Q: What surface does the binder cover on the target, the arsenate-mycothiol transferase ArsC2?

A: Its two helices lie across a patch of loops and short helical stretches, where leucines and prolines sit among polar and charged side chains. The structures are computed rather than measured, as is every verdict on whether an edit strengthens, weakens or maintains binding.

Q: The target sequence is: MRKLKVLFLCTGNSCRSVMGETQLRHIAGDRFEVHSAGTSPKGINPIARQVLEETGVDTDGIRSKHLSEFLESEIDYAIIVCDDAAESCPRAWPGLRNKLLWPFEDPPAFPGTEAEKLNKFREVRDAIRQRLTSWVAELEASGAFEQK

The starting binder is: QSREELERELAELNKRFRRATDIHYKAGKALKGSMPEVMEALSDITDAMVLLVLEIKRRIRAAQ

Predicted complex (target, then binder):
């Protein structure tokens, strides 16, 4: 059975797209080959890594990448997690089969104390996990993992 | 053209492509929809760079 290839996209590839990558790999890494990239990579946000590790998700080896690393890849789903990346994602991408727009709040941009920002990171982490869990169930119900 | 020459060209093109996508983002933030023709031209440029990257990669594969 072939794994579906998923690419999470945001601008910085530092927080939300990394949360998508690591959480989908944790939930369903047997069914998906998962990656993330950005249009303007900024490095991994250390608070994003911290809150992911709180849940037991493996963050070893994650890095911020430019989308140019994936231009030759056949991508079954590109999941864009912020509105800015939707506008700057190249339209001429031959291997991209499906593009999904799932905008989430930007935790680093949240105004507030350090404790309030940390809680926002956790909220977005959990919102992404919930959306991924629902989406995997939708794909299973539609027969996406059945042999063709 | 040798594989080594193509790999140097790819490295340079990727450097410029990174810059172009970064400029696209920054221009979008600065202009806030006020100059849609500029944003369209920047999108045309990044689209063209994707095709160039893919062509150079194709040539590198053929040089092996």
């Amino acid at each position: 059975m072939r794994k579906l290839k998923v690419l999470f996209l945001c601008t910085g590839n530092s927080c939300r797209s990394v949360m998508g990558e690591t959480q989908l790999r944790h939930i369903a890494g047997d069914r998906f080959e998962v990656h993330s990239a950005g249009t303007s990579p900024k490095g991994i946000n250390p608070i994003a890594r911290q809150v992911l590790e709180e849940t037991g998700v493996d963050t070893d080896g994650i890095r911020s990448k430019h989308l140019s690393e994936f231009l030759e890849s056949e991508i079954d789903y590109a999941i864009i997690v912020c509105d800015d990346a939707a506008e700057s994602c190249p339209r001429a991408w031959p291997g991209l089969r499906n593009k999904l727009l799932w905008p989430f709040e930007d935790p680093p941009a949240f105004p507030g104390t350090e404790a309030e920002k940390l809680n926002k990171f956790r909220e977005v982490r959990d919102a992404i996990r919930q959306r991924l869990t629902s989406w995997v169930a939708e794909l299973e119900a539609s027969g996406a993992f059945e042999q063709k | 053209q040798s594989r080594e020459e193509l790999e140097r060209e790819l490295a340079e093109l990727n450097k410029r492509f990174r810059r172009a996508t970064d400029i696209h983002y920054k221009a979008g933030k600065a202009l806030k929809g006020s100059m849609p023709e500029v944003m369209e031209a920047l999108s045309d440029i990044t689209d063209a760079m994707v095709l160039l990257v893919l062509e150079i990669k194709r040539r590198i594969r053929a040089a092996q």

Each variant is built on the incumbent, the best design so far, and compared with it. Does T to W at position 21 make the predicted association less stable?

A: Yes, it is predicted to become far less stable. T21, on the binder's first helix, rests against the target's T39 and hydrogen-bonds to that residue's backbone and to H66. With tryptophan, no reliable bound arrangement emerges. The large ring probably cannot fit where the small hydroxyl-bearing side chain sits.

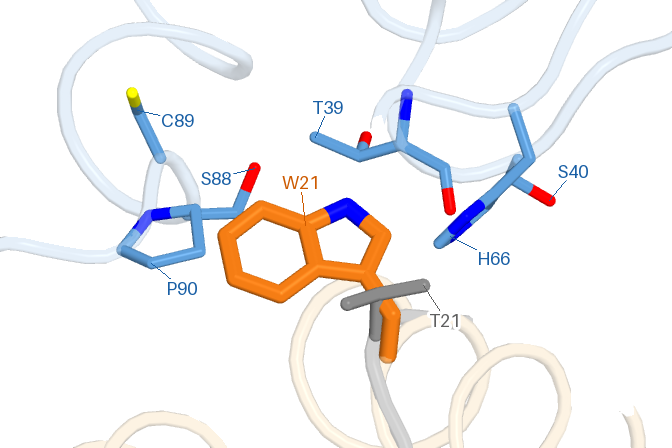
T to W at position 21, overlaid on the incumbent's pose near the target's T39, H66 and S88, with the old side chain gray, the new one orange and target residues blue. Throughout, dashed lines are the polar contacts of just the one model drawn; the discussion ignores those that don't recur across predictions.

Q: Judge the variant with K to F at position 57 and R to E at position 61: does modelled binding drop?

A: No, modelled binding holds about steady. Both sit late in the second helix, by the target's E72. Phenylalanine leans on E72 as lysine does, while glutamate gives up arginine's salt bridge to it. That bridge may be dispensable, or the edits may offset each other. The starting design remains the incumbent.

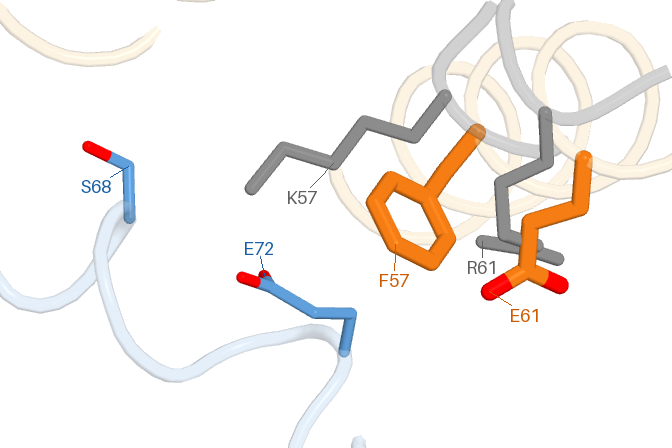
K to F at position 57 and R to E at position 61, with the target's S68 and E72.

Q: Predict the consequence for target engagement of R to L at position 18 with H to N at position 24.

A: Probably much weaker engagement. In the incumbent, these first-helix residues lie against the target's H66 and S88, respectively. The variant has no dependable placement, so its contacts cannot be read, and neither edit can be blamed alone.

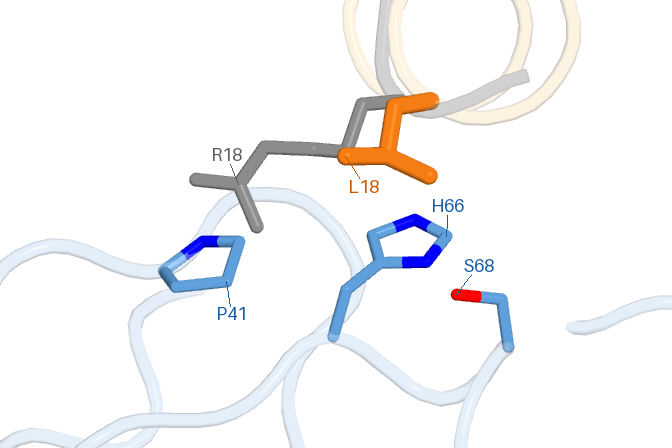
R to L at position 18, with the target's P41, H66 and S68.

Q: Assume E to Q at position 40 and L to F at position 54 are introduced. Is binding predicted to drop?

A: Yes, it is predicted to drop. On the second helix, neutral glutamine only grazes the target's R91, where glutamate forms a salt bridge. Phenylalanine keeps leucine's contact with the target's P94 but trades L71 and E72 for G95. Contacts shift elsewhere too, with the binder's D47 losing its hydrogen bond to the target's A92 backbone. Lost charge, added bulk or both could be responsible.

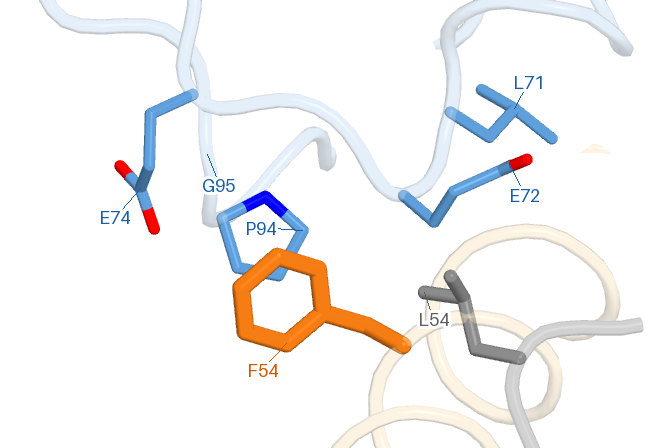
L to F at position 54, with the target's L71, E72, P94 and G95.

Q: Does H to S at position 24 leave the target bound more firmly in the model?

A: No, less firmly, as modelled. Both side chains touch the target's S88, so the contacts offer no clear explanation. Serine may simply cover less surface than the histidine ring.

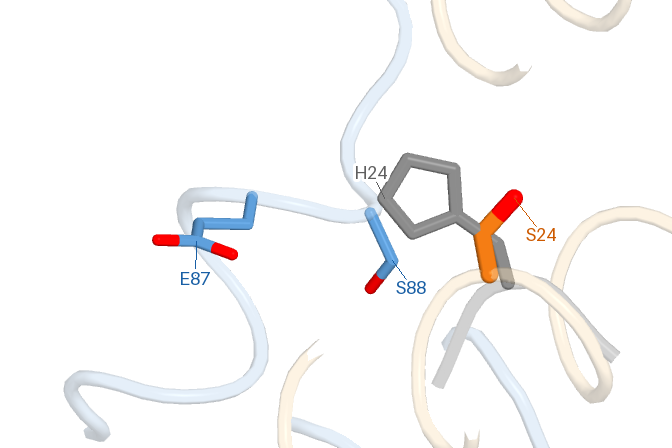
H to S at position 24, with the target's E87 and S88.

Q: Does K to A at position 57 make the predicted association less stable?

A: No, it is predicted to become more stable, and this variant becomes the incumbent. Alanine still touches the target's E72, and the binder's L51 now meets the target's A92. Lysine has no salt bridge here to lose, and a small, helix-favoring residue may let the second helix settle better.

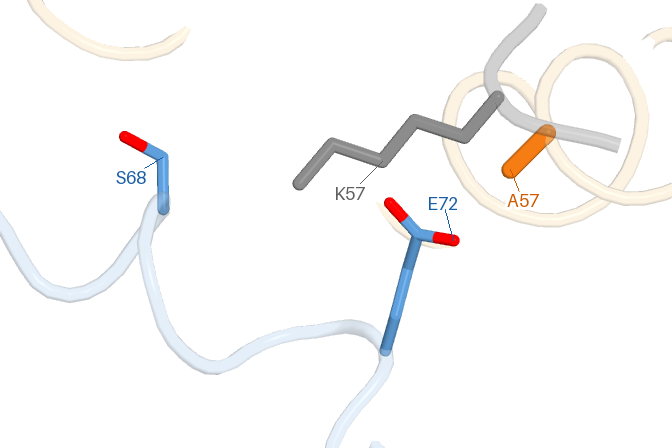
K to A at position 57, with the target's S68 and E72.

Q: Judge R to E at position 18 together with D to N at position 22: does modelled binding drop?

A: Yes, modelled binding drops, though the contacts do not show why. Glutamate still lies against the target's H66, and asparagine keeps aspartate's hydrogen bond and packing with the target's S40. Both edits alter charge on the first helix, which might matter, but their effects cannot be separated.

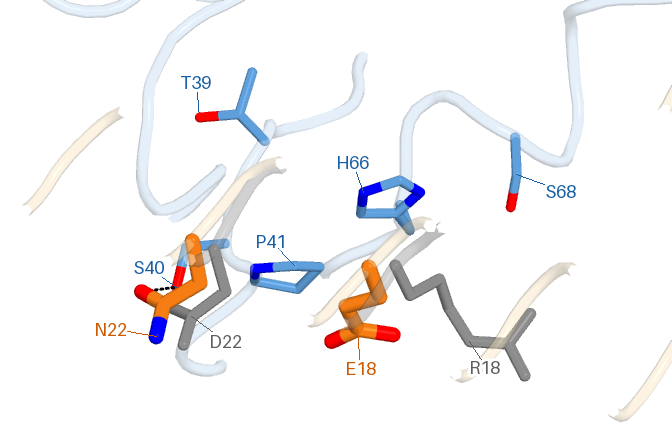
R to E at position 18 and D to N at position 22, with the target's S40, H66 and S68.

Q: What do you predict for engagement after N to D at position 14 and I to F at position 23?

A: Probably stronger engagement, and both first-helix edits are carried forward. Asparagine only brushes the target's S68, whereas aspartate hydrogen-bonds to it, as suits a carboxylate facing a hydroxyl. Position 23 has no lasting target contact with either side chain. The new bond is the visible difference, but that does not establish it as the cause.

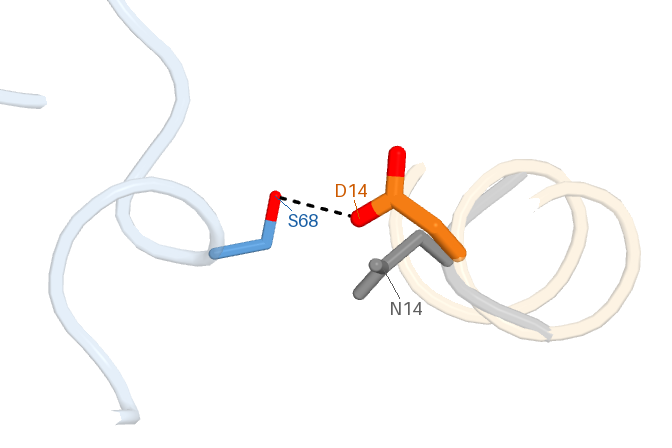
N to D at position 14, with the target's S68.

Q: Assume Y to G at position 25 and T to M at position 46. Is binding predicted to drop?

A: No, it is predicted to rise, and both edits join the incumbent. Glycine gives up tyrosine's packing on the target's T11 and D84 and just skims S88. On the second helix, methionine reaches S88, where threonine makes no steady target contact. The binder's H24 also gains a hydrogen bond to S88. Removing a ring and adding a long, flexible side chain may together improve the fit around that serine.

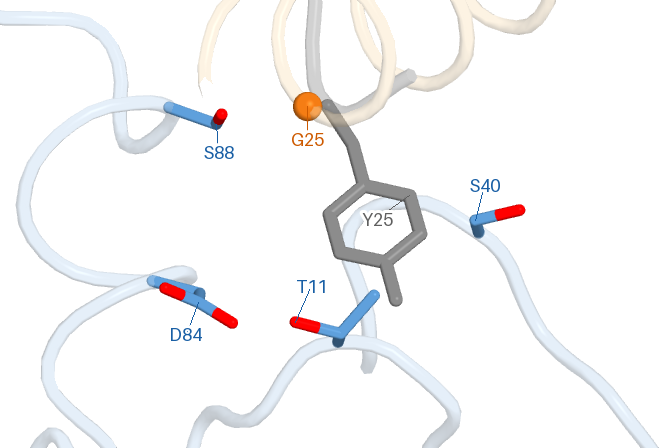
Y to G at position 25, with the target's T11, D84 and S88.

Q: Is the target predicted to be held more firmly with D to E at position 14 and L to A at position 54?

A: No, the prediction is for a much looser hold. Glutamate touches the target's S68 without aspartate's hydrogen bond and brings its negative charge near the target's E72. The binder's R18 also loses a hydrogen bond it has by now formed with S68. Alanine falls short of the target's L71, E72 and P94, which leucine covers. Repulsion and lost hydrophobic packing are both plausible costs.

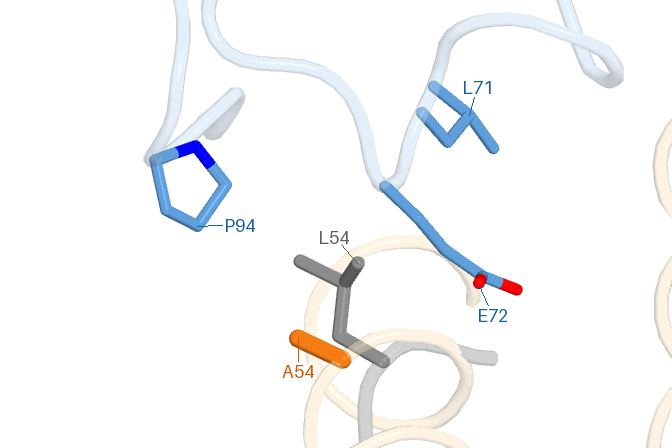
L to A at position 54, with the target's L71, E72 and P94.

Q: Does V to I at position 53 make the predicted association less stable?

A: No, predicted stability is about the same, and valine stays. Either branched side chain rests on the target's L71 from the second helix, so there seems to be room for an extra carbon. Elsewhere, the binder's G25 backbone gains a hydrogen bond to the target's S88, while its F17 loses touch with P90.

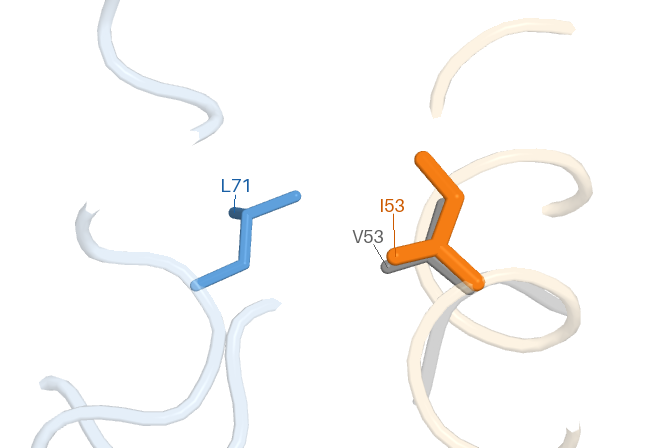
V to I at position 53, with the target's L71.

Q: Judge the variant with V to F at position 50: does modelled binding drop?

A: Yes, modelled binding drops sharply. Valine, midway along the second helix, sits against the target's L71 and P90. Phenylalanine keeps those and reaches W93, and the binder's L51 picks up P94. However, the binder's F17 loses L71, T21 loses its packing on H66, and D47 loses its bond to the A92 backbone. The ring probably wedges its neighbors out of place.

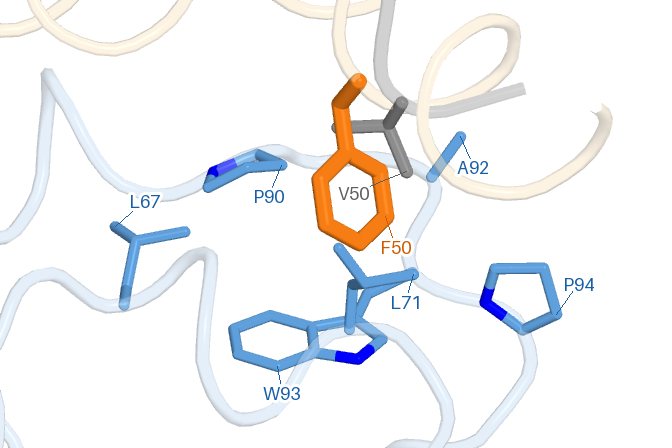
V to F at position 50, with the target's L71, P90 and W93.

Q: Predict the consequence of T to Q at position 21 for engagement.

A: Probably much weaker engagement. Glutamine still hydrogen-bonds to the target's H66 and adds contacts with L67 and the S88 backbone. It loses threonine's bond to the T39 backbone and its packing on H66, while the binder's F17 slips off P90. Together with the tryptophan variant, this suggests that the site needs a short side chain, and polarity alone is insufficient.

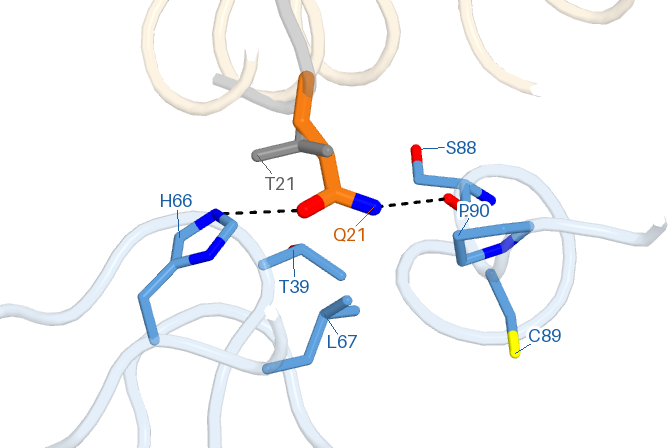
T to Q at position 21, with the target's T39, H66, L67 and S88.

Q: Assume S to L at position 43 and D to L at position 47. Is binding predicted to drop?

A: Yes, a steep drop is predicted, with no trustworthy pose. On the second helix, S43 only grazes the target's E87 and R91. D47, however, forms a salt bridge with R91 and hydrogen-bonds to the backbone of R91 and A92. Leucine's side chain can do neither, making this the likelier cause, though crowding at position 43 may contribute.

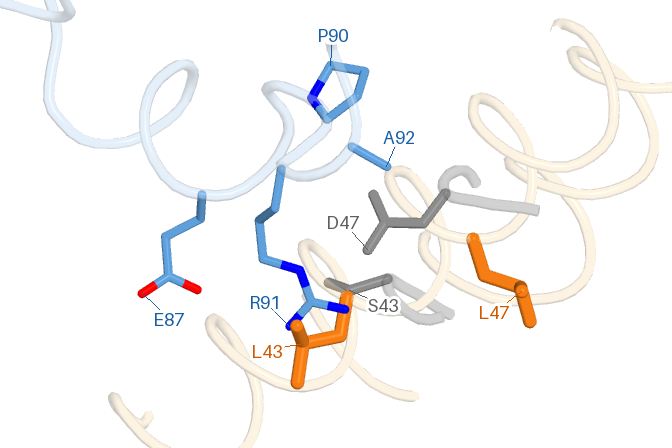
S to L at position 43 and D to L at position 47, overlaid on the incumbent's pose near the target's E87, R91 and A92.

Q: Does D to N at position 14 leave the target bound more firmly in the model?

A: No, about as firmly, as modelled, so aspartate stays. Asparagine makes only glancing contact with the target's S68 and L71, and the hydrogen bonds to S68 from binder positions 14 and 18 disappear. They seem to add little here, which cautions against crediting aspartate for the earlier gain it shares with F23.

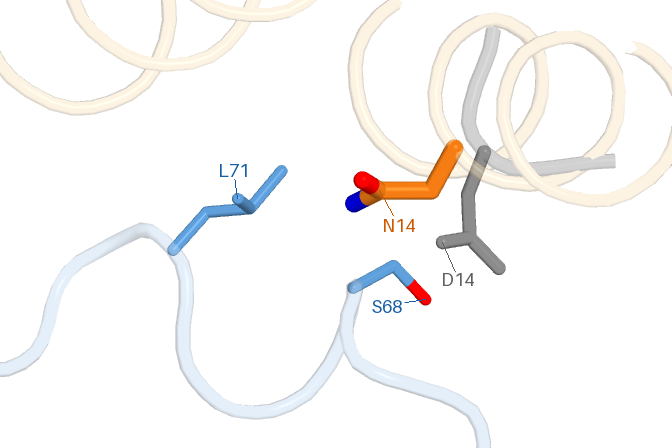
D to N at position 14, with the target's S68 and L71.

Q: Do R to H at position 18 and L to Q at position 54 make the predicted association less stable?

A: Yes, it is predicted to be far less stable. Histidine keeps arginine's contact with the target's H66 but lacks its bond to S68. Glutamine still touches the target's P94 and hydrogen-bonds to the L71 backbone, but gives up leucine's packing on L71 and E72. The binder's L51 also leaves A92. A polar amide may suit this largely hydrophobic spot poorly, though neither edit is isolated.

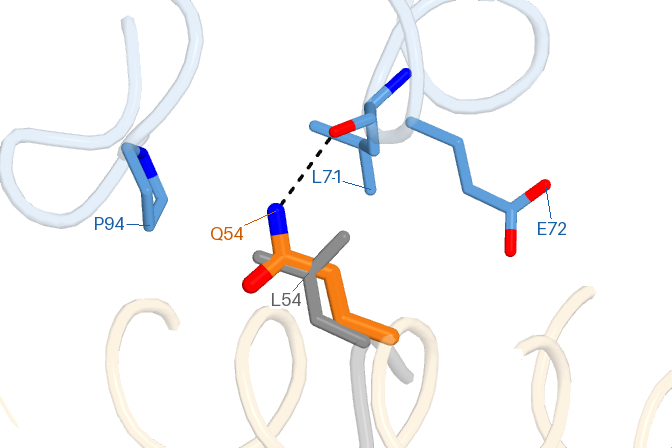
L to Q at position 54, with the target's L71, E72 and P94.

Q: Judge D to N at position 22 with V to L at position 50: does modelled binding drop?

A: Yes, modelled binding falls heavily, and no convincing complex emerges. In the incumbent, D22 bonds to the target's S40, and V50 fits against L71 and P90. Asparagine preserves the S40 bond in an earlier variant, while phenylalanine at position 50 fares badly alone. Crowding by leucine is therefore a reasonable guess, but both edits may matter.

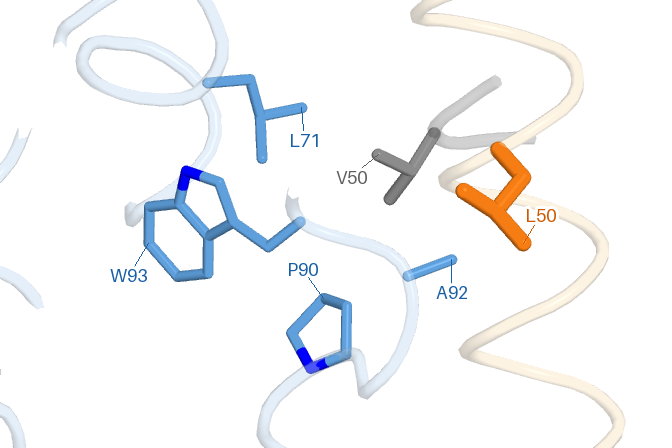
V to L at position 50, overlaid on the incumbent's pose near the target's L71, P90 and W93.

Q: Which design is best overall?

A: The incumbent carrying D14, F23, G25, M46 and A57. It is predicted to bind far better than the starting design, and its interface is modelled with confidence.

Its sequence is: QSREELERELAELDKRFRRATDFHGKAGKALKGSMPEVMEALSDIMDAMVLLVLEIARRIRAAQ

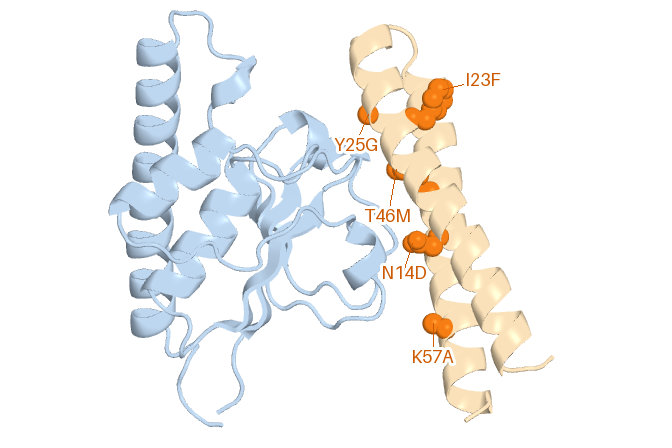
The whole final complex, with the target pale blue, the binder pale orange and side chains that differ from the start as orange spheres.

Q: What does this target want from a binder?

A: The predictions favor a closely fitted hydrophobic center around the target's L71, P90 and P94. The binder supplies it with aromatic F17, compact V50, valine or isoleucine at 53, and leucine at 54. Beside it, they favor short, polar T21 against the target's T39 and H66, and acidic residues facing R91, especially D47, supported by E40 and D44.

Around the edges, they favor keeping R18 by the target's H66, D22 by S40, and H24 by S88, along with the G25 and M46 pairing. Small alanine suits position 57, and position 14 accepts aspartate or asparagine alongside F23.

They argue most clearly against larger side chains at 21, a ring at 50, and serine at 24. Replacing R18, D47 or L54 also looks risky, though that evidence comes only from paired edits. A new contact appears to be worth little when it displaces those around it.